Mutating a nanobody against a CULT domain-containing protein

The target is a CULT domain-containing protein from Pseudomonadota, possibly just one domain of it: MQFVLNHYWFKKNEFETDKRFREERKEDLAKERSKKILCKYCKNHITNMDDAILVEDKHTHTFSNPAGYIYTINCYQSAPGCLVAGESTDEFSWFKGYDWQLAFCNSCHEHLGWLFTNGQQFYALISDRLSQDV

The starting nanobody, numbered sequentially rather than by an antibody scheme: QVQLVESGGGLVQAGGSLRLSCTASGYTFSKLFMAWYRQAPGKERELVAAITSKGSTHYADSVKGRFTISRDNTKNTVSLQMDSLKPEDTAVYYCNAVRQDRARMGASMFWGQGTQVTVSS

In silico complex, binder last:
Amino acid sequence: MQFVLNHYWFKKNEFETDKRFREERKEDLAKERSKKILCKYCKNHITNMDDAILVEDKHTHTFSNPAGYIYTINCYQSAPGCLVAGESTDEFSWFKGYDWQLAFCNSCHEHLGWLFTNGQQFYALISDRLSQDV
Amino acid sequence: QVQLVESGGGLVQAGGSLRLSCTASGYTFSKLFMAWYRQAPGKERELVAAITSKGSTHYADSVKGRFTISRDNTKNTVSLQMDSLKPEDTAVYYCNAVRQDRARMGASMFWGQGTQVTVSS
């Protein structure tokens, strides 16, 4: 009796559950796409997951500099929460043909990454200095 | 470790002039990227003018032709000459320095305490 009722219930609910899963999956994807990216230090809004881009076919890159520091960076089209400052230079640039300037949190002024420019532009932000909105 | 001290703010009538000064210490001044920013109440801090270590200048469109940034490496100062002042120039003005380490691709940013500029109509 319990098994037969569960079998009937499963068949009817499978259709309803499949529809709900499709709708819930769409909402989950939209929520993930709209997530804010924050400064790890002060929680200032820096950019969004919607602003993520691929540069040289990757969103995430790991580079070293000549001083031996290793950075893992994420690439974004825009970062309105950054303050861009400092001299522009191509010295040690990780992206051929791009100049870079420093990008800071515009609230707490911690160094978050770089603006790369070559007629076009993108932000490379240090992933362990960012957090996602929870 | 870079310390910045601003002076020269105050109250002035529209059409008047002020000269802001900022003295830097704690690093080789000739290697610093220097700038002036301003922030009016309820607004974001905005770049006003910048000057590179080699003396090249950049200005916000709203101040071009009225403001002049300069540096004196013998006195470790950056200055902002502000002419033809308008009420919309009213803000706290901040001296800014960036010490870049190009091999690390890193930097530190330093700010003064700010000086009030008030332009009465």

Nothing here was measured, and every structure and outcome is a computed prediction.

The first variant made the CDR1 mutation Phe33Ile, and predicted affinity fell. The nanobody's Phe33 had rested against the target's Gly86 and Glu87, whereas the mutant could not be placed reliably on the target. A flat ring may have covered that stretch of loop better than a shorter, branched side chain. The starting sequence remained the working design.

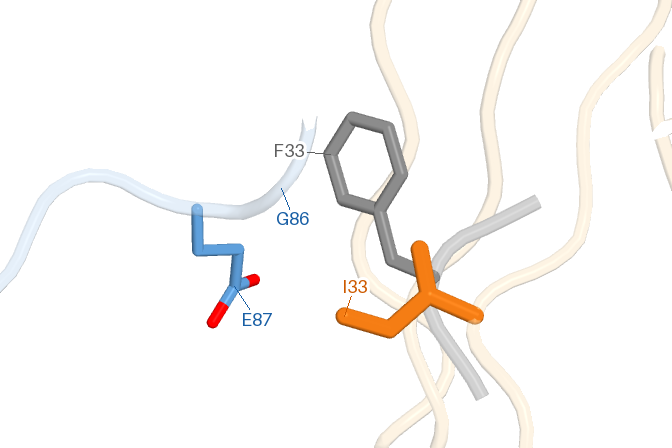
Phe33Ile near target Gly86 and Glu87, with the old side chain in gray, the new one in orange and target residues in blue. In every panel, a dashed line is a polar contact in that particular model; the description keeps to bonds found in a majority of the models.

Arg104Thr, in CDR3, left predicted affinity about level. Like arginine, threonine lay against the target's Ala67 and Tyr69 and made backbone hydrogen bonds to Asn65 and Tyr71, suggesting that the positive charge contributed little. Elsewhere, the nanobody's Val98 reached target Phe104, while its Met105 left target Phe92. The mutation was not kept.

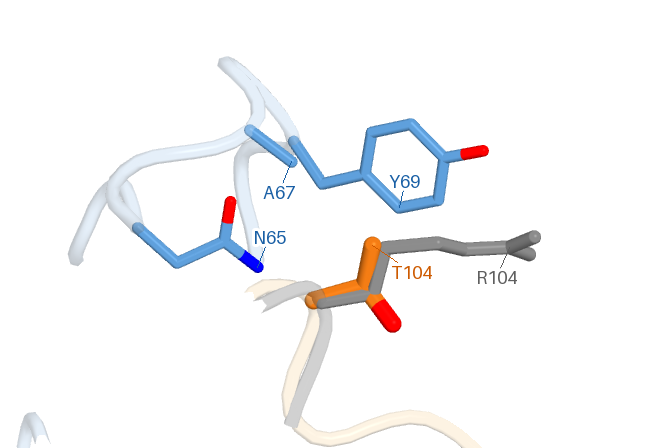
Arg104Thr with target Asn65, Ala67 and Tyr69.

With Ala107Ser and Ser108Thr together in CDR3, predicted affinity fell. Serine touched the target's Leu102 as alanine had, and position 108 had no lasting contact before or after. A hydroxyl beside a greasy leucine may be unfavorable, but the two mutations could not be separated, and both were dropped.

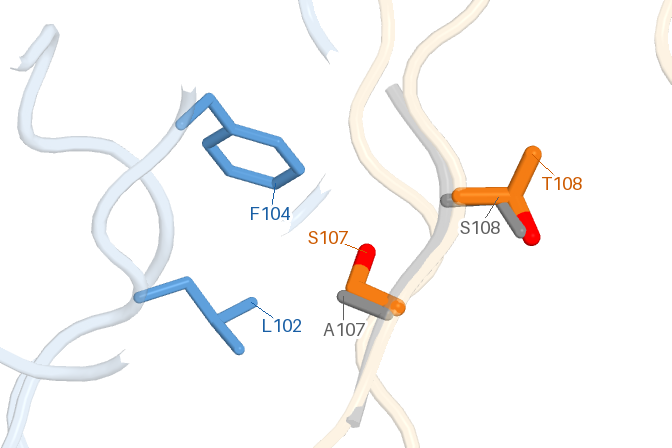
Ala107Ser and Ser108Thr near target Leu102 and Phe104.

Ala107Met with Ser108Leu, at the same positions, also lowered predicted affinity. Where alanine had met target Leu102 and serine had no regular partner, there was now no trustworthy binding arrangement to inspect. Adding hydrophobic bulk at both sites was evidently not enough, and the working design stood.

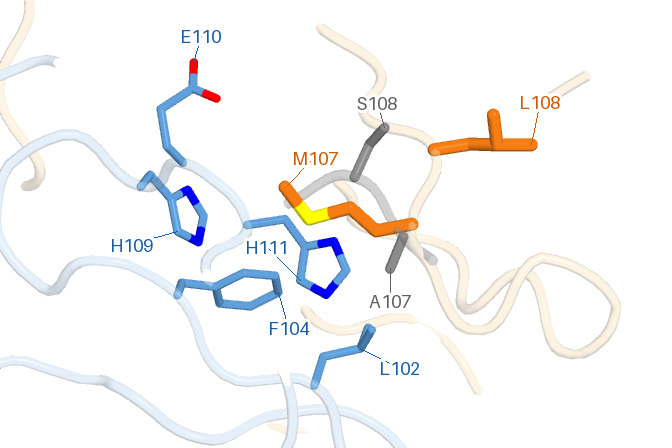
Ala107Met and Ser108Leu near target Leu102, Phe104, His109 and His111.

The next variant paired His58Asn in CDR2 with Ala107Phe, and predicted affinity rose. Phenylalanine extended alanine's contact with target Leu102 to Phe104 and His111, a patch that plausibly suits an aromatic ring. Asn58 met target Leu83, where histidine had made no steady contact.

The nanobody also shifted on the target. Its Gln100 gained target Trp100 and its Met105 gained Phe116, while its Tyr37 left Leu83, its Thr52 left Glu87, and its Ser53 lost a backbone hydrogen bond to Glu87. Neither mutation could take sole credit, and both entered the working design.

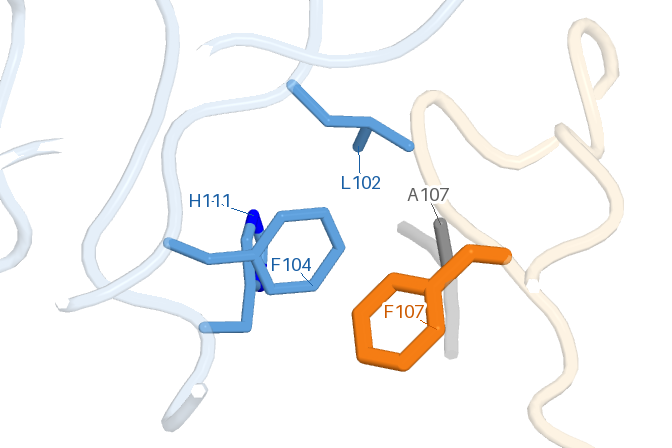
Ala107Phe with target Leu102, Phe104 and His111.

Predicted affinity fell when Ser53Tyr in CDR2 was combined with Arg104Leu and Gly106Tyr in CDR3. Tyr53 reached target Glu87, which serine no longer held. Leu104 kept arginine's contacts with target Asn65 and Ala67 and added Pro66, and Tyr106 met target His111, where glycine had only brushed Trp100 and Leu102. These added contacts did not explain the decline, though losing a flexible glycine might have strained the loop. None of the three was kept.

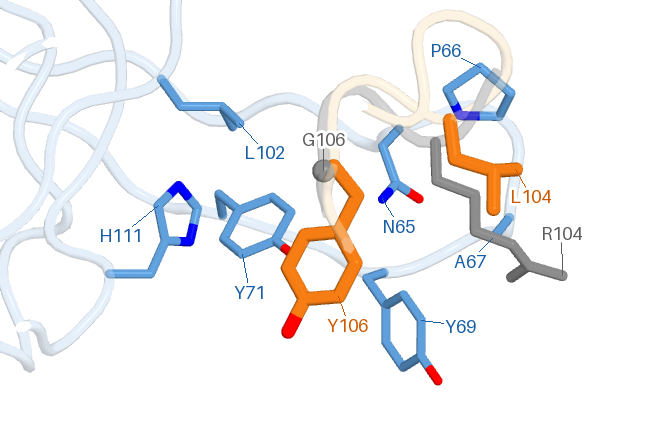
Arg104Leu and Gly106Tyr with target residues including Asn65, Pro66, Ala67 and His111.

Ala50Tyr in CDR2 plus Ala103Pro in CDR3 brought a fall in predicted affinity. Tyrosine firmed up a faint contact with target Leu83, and proline did the same with Phe92, but the nanobody's Arg102 stopped lying against target Glu91. Proline restricts the backbone and may have disturbed that neighboring arginine. The pair was discarded.

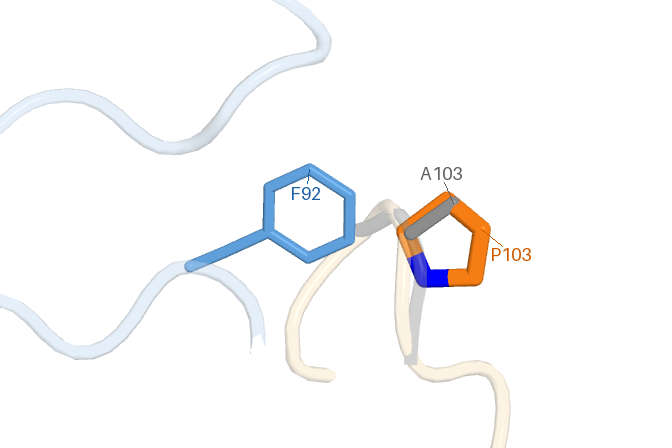
Ala103Pro beside target Phe92.

Asn96Lys and Asp101Pro, both in CDR3, sent predicted affinity down sharply. The original residues had only grazed the target, at His109 and Trp100 respectively, yet the variant had no dependable placement. They may have mattered more for shaping the loop than for touching the target. The working design was unchanged.

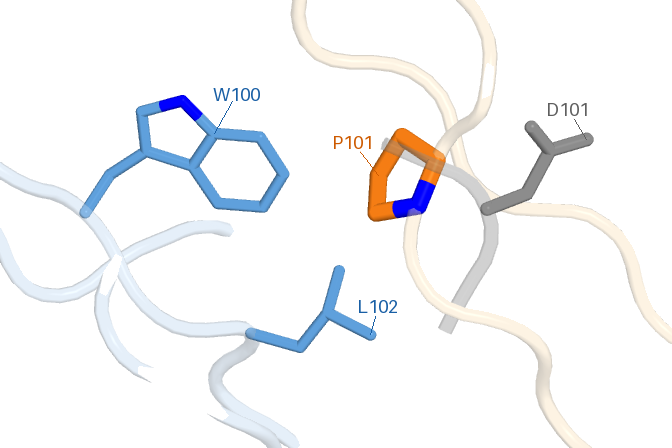
Asp101Pro near target Trp100 and Leu102.

Arg104Ile on its own raised predicted affinity. Isoleucine preserved the backbone hydrogen bond to target Asn65 and the contact with Ala67, and the nanobody's Gln100 gained a contact with target Leu102. A compact hydrophobic side chain may suit this small nonpolar surface. Branching alone seemed insufficient, since threonine had been neutral, although in an earlier background. Ile104 was carried forward.

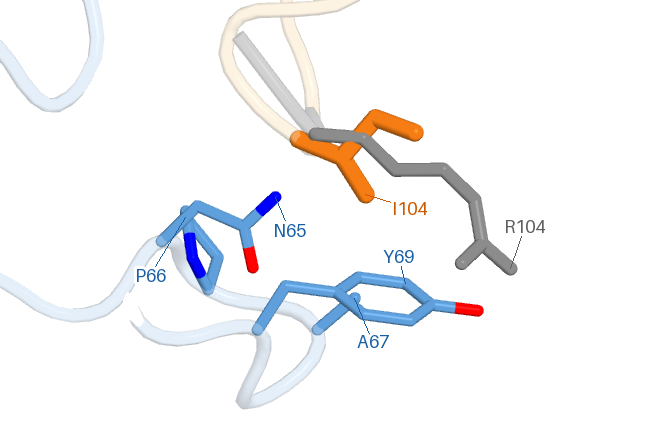
Arg104Ile with target Asn65, Pro66, Ala67 and Tyr69.

Phe33Ile was then tried with the CDR2 mutation Thr57Ile, and predicted affinity rose. By now the nanobody's Phe33 lay against target Leu83, Ala85, Phe104 and His109, and isoleucine retained only Ala85. Position 57 stayed clear of the target, so contacts alone did not account for the gain. The contrast with the first variant could reflect the different surroundings of position 33 after the shift, or an effect of Ile57. Both joined the working design.

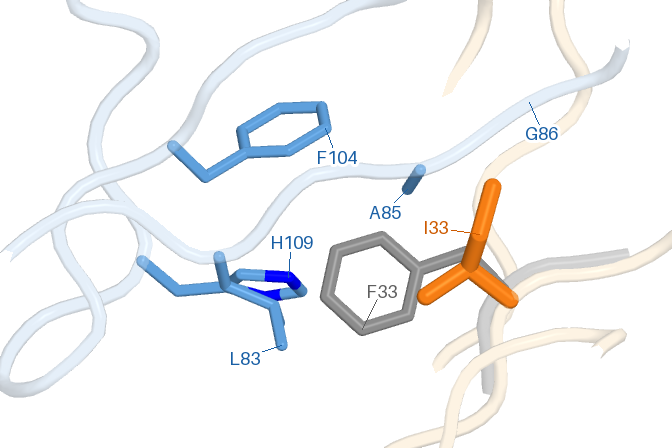
Phe33Ile with target Leu83, Ala85, Gly86, Phe104 and His109.

For Ser56Thr and Asn58Tyr in CDR2 with Val98Thr in CDR3, predicted affinity fell. Position 56 remained out of contact. Asn58 had come to rest on target Asn106, and tyrosine kept that contact while adding a hydrogen bond to its backbone. Thr98 skimmed target Phe104 and His109 as valine had, but put a polar group near those rings, a possible cost. Other contacts were reshuffled, with the nanobody's Leu47 losing target Cys108 and its Met105 losing Phe116. All three mutations were left behind.

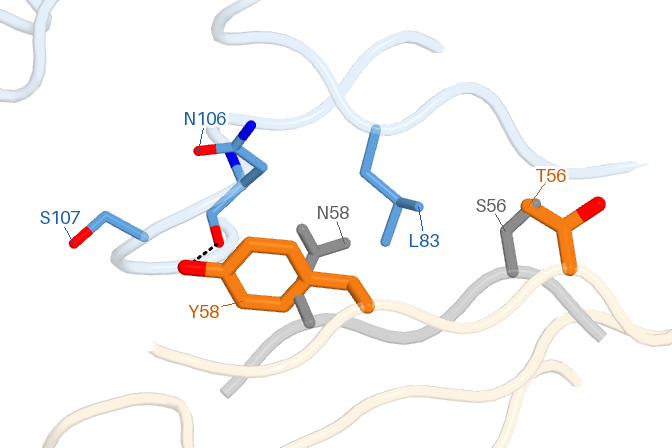
Asn58Tyr and Ser56Thr near target Leu83, Asn106 and Ser107.

A variant carrying Lys54Ser and Ser56Arg in CDR2 and Val98Ile in CDR3 showed a rise in predicted affinity. Ser54 gave up lysine's marginal contact with target Gln101, and Arg56 came just within reach of target Leu83 and Val84. Isoleucine, one carbon larger than valine, settled properly against target Phe104. That better hydrophobic fit was a plausible cause, though it was not tested alone. All three went into the working design.

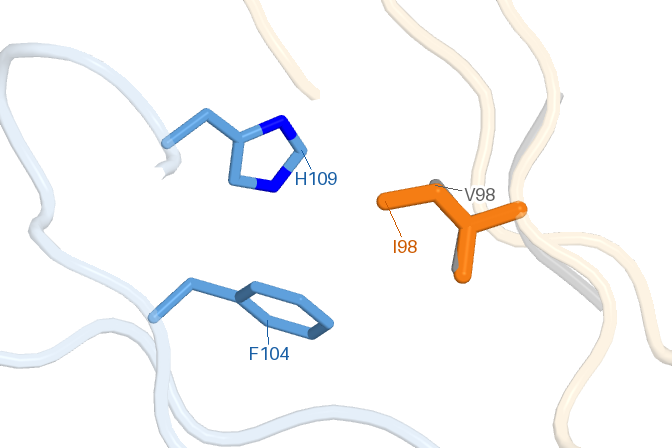
Val98Ile with target Phe104 and His109.

Arg102Thr, Met105Leu and Phe107Asp, all in CDR3, made predicted affinity fall steeply, and no credible complex emerged. Arg102 had formed salt bridges with target Glu87 and Glu91. Met105 had nestled among target Phe92, Trp94, Trp100, Trp114 and Phe116, and Phe107 had covered Leu102, Phe104 and His111. Removing the charge pairing, reshaping the residue in the aromatic pocket and placing an acid on a largely nonpolar patch could each have hurt. The variant was set aside.

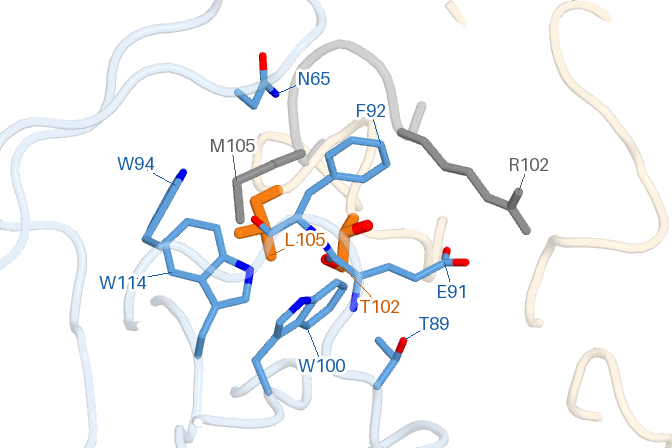
Met105Leu and Arg102Thr with target residues including Glu91, Phe92, Trp94, Trp100 and Trp114.

A large fall in predicted affinity followed Ser53Thr and Arg56Trp in CDR2 with Ala103Trp in CDR3. Thr53 lost serine's light touch on target Gly86. The tryptophans turned glancing contacts into full ones, Trp56 with target Leu83 and Trp103 with Pro66 and Phe92. However, the nanobody's Arg102 no longer lay against target Glu91, its Ile104 left Ala67, and its Leu47 left Ser107. The bulky rings may have displaced their neighbors, and nothing was carried forward.

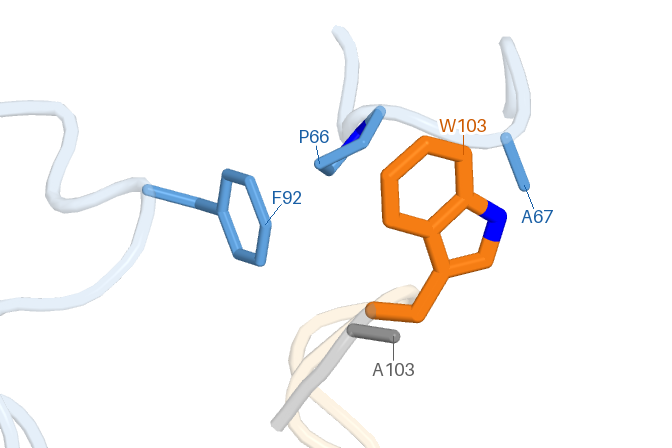
Ala103Trp with target Pro66, Ala67 and Phe92.

Predicted affinity fell with the single mutation Phe107His. Histidine still met target Phe104 and His111 but lost Leu102, and the nanobody's Leu47 came away from target Cys108. This isolated change suggested that the patch prefers a larger, less polar ring, so Phe107 stayed.

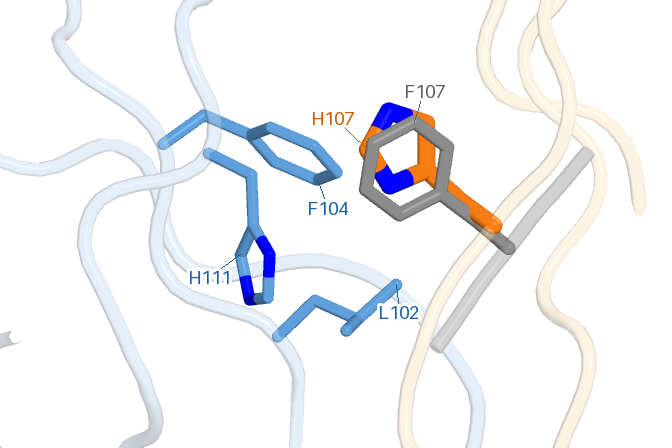
Phe107His with target Leu102, Phe104 and His111.

Combining Arg56Tyr, Arg102Ile and Met105Ile lowered predicted affinity. Tyr56 leaned more firmly on target Leu83. Ile102 kept arginine's contacts with target Thr89, Glu91 and Trp100 and added Phe92, but could form neither salt bridge. Ile105 stayed in the aromatic pocket, gaining target Asn65 and Pro66 while losing Phe116, perhaps because it lacks methionine's reach. The extra nonpolar contacts apparently did not offset those losses, and the working design was retained.

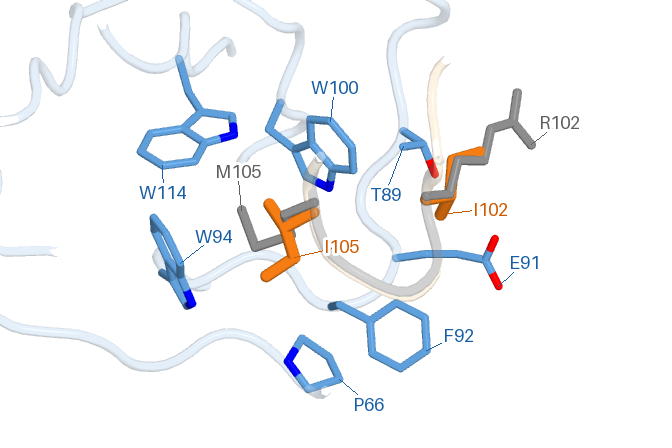
Met105Ile and Arg102Ile with target residues including Glu91, Phe92, Trp94, Trp100 and Trp114.

The best design overall was therefore the one completed by Lys54Ser, Ser56Arg and Val98Ile, which also carried Phe33Ile, Thr57Ile, His58Asn, Arg104Ile and Ala107Phe. Its predicted affinity was far above that of the start, and its interface was modelled with confidence.

Its sequence was: QVQLVESGGGLVQAGGSLRLSCTASGYTFSKLIMAWYRQAPGKERELVAAITSSGRINYADSVKGRFTISRDNTKNTVSLQMDSLKPEDTAVYYCNAIRQDRAIMGFSMFWGQGTQVTVSS

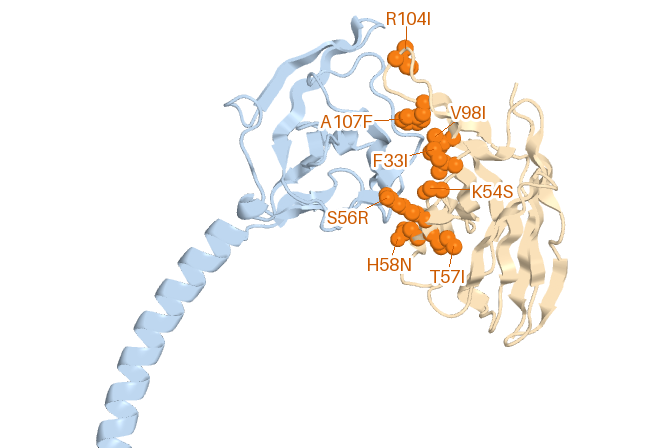
The final complex, with the target in pale blue, the nanobody in pale orange and side chains that differ from the start as orange spheres.

For this target, the predictions favored an interface carried mainly by CDR3. Met105 filled the pocket of target Phe92, Trp94, Trp100, Trp114 and Phe116, with a backbone hydrogen bond to Trp114, and Arg102 paired its positive charge with target Glu87 and Glu91. Both were only ever replaced together, so their separate worth remained uncertain. The clearest preferences were phenylalanine at 107, over target Leu102, Phe104 and His111, and isoleucine at 104, beside target Ala67.

Around that core, the favored design had Ile98 against target Phe104, Gln100 hydrogen bonded to the backbone of target Glu87, Ile33 on target Ala85 and Asn58 bonded to the backbone of target Asn106. Framework residues Tyr37 and Leu47 met the target loop around His109.

The predictions disfavored polar residues at 107 and, in combination with other mutations, proline at 101 or 103, tryptophan at 103, and added aromatic bulk in CDR2. New contacts alone were a poor guide, as several variants gained them while predicted affinity fell.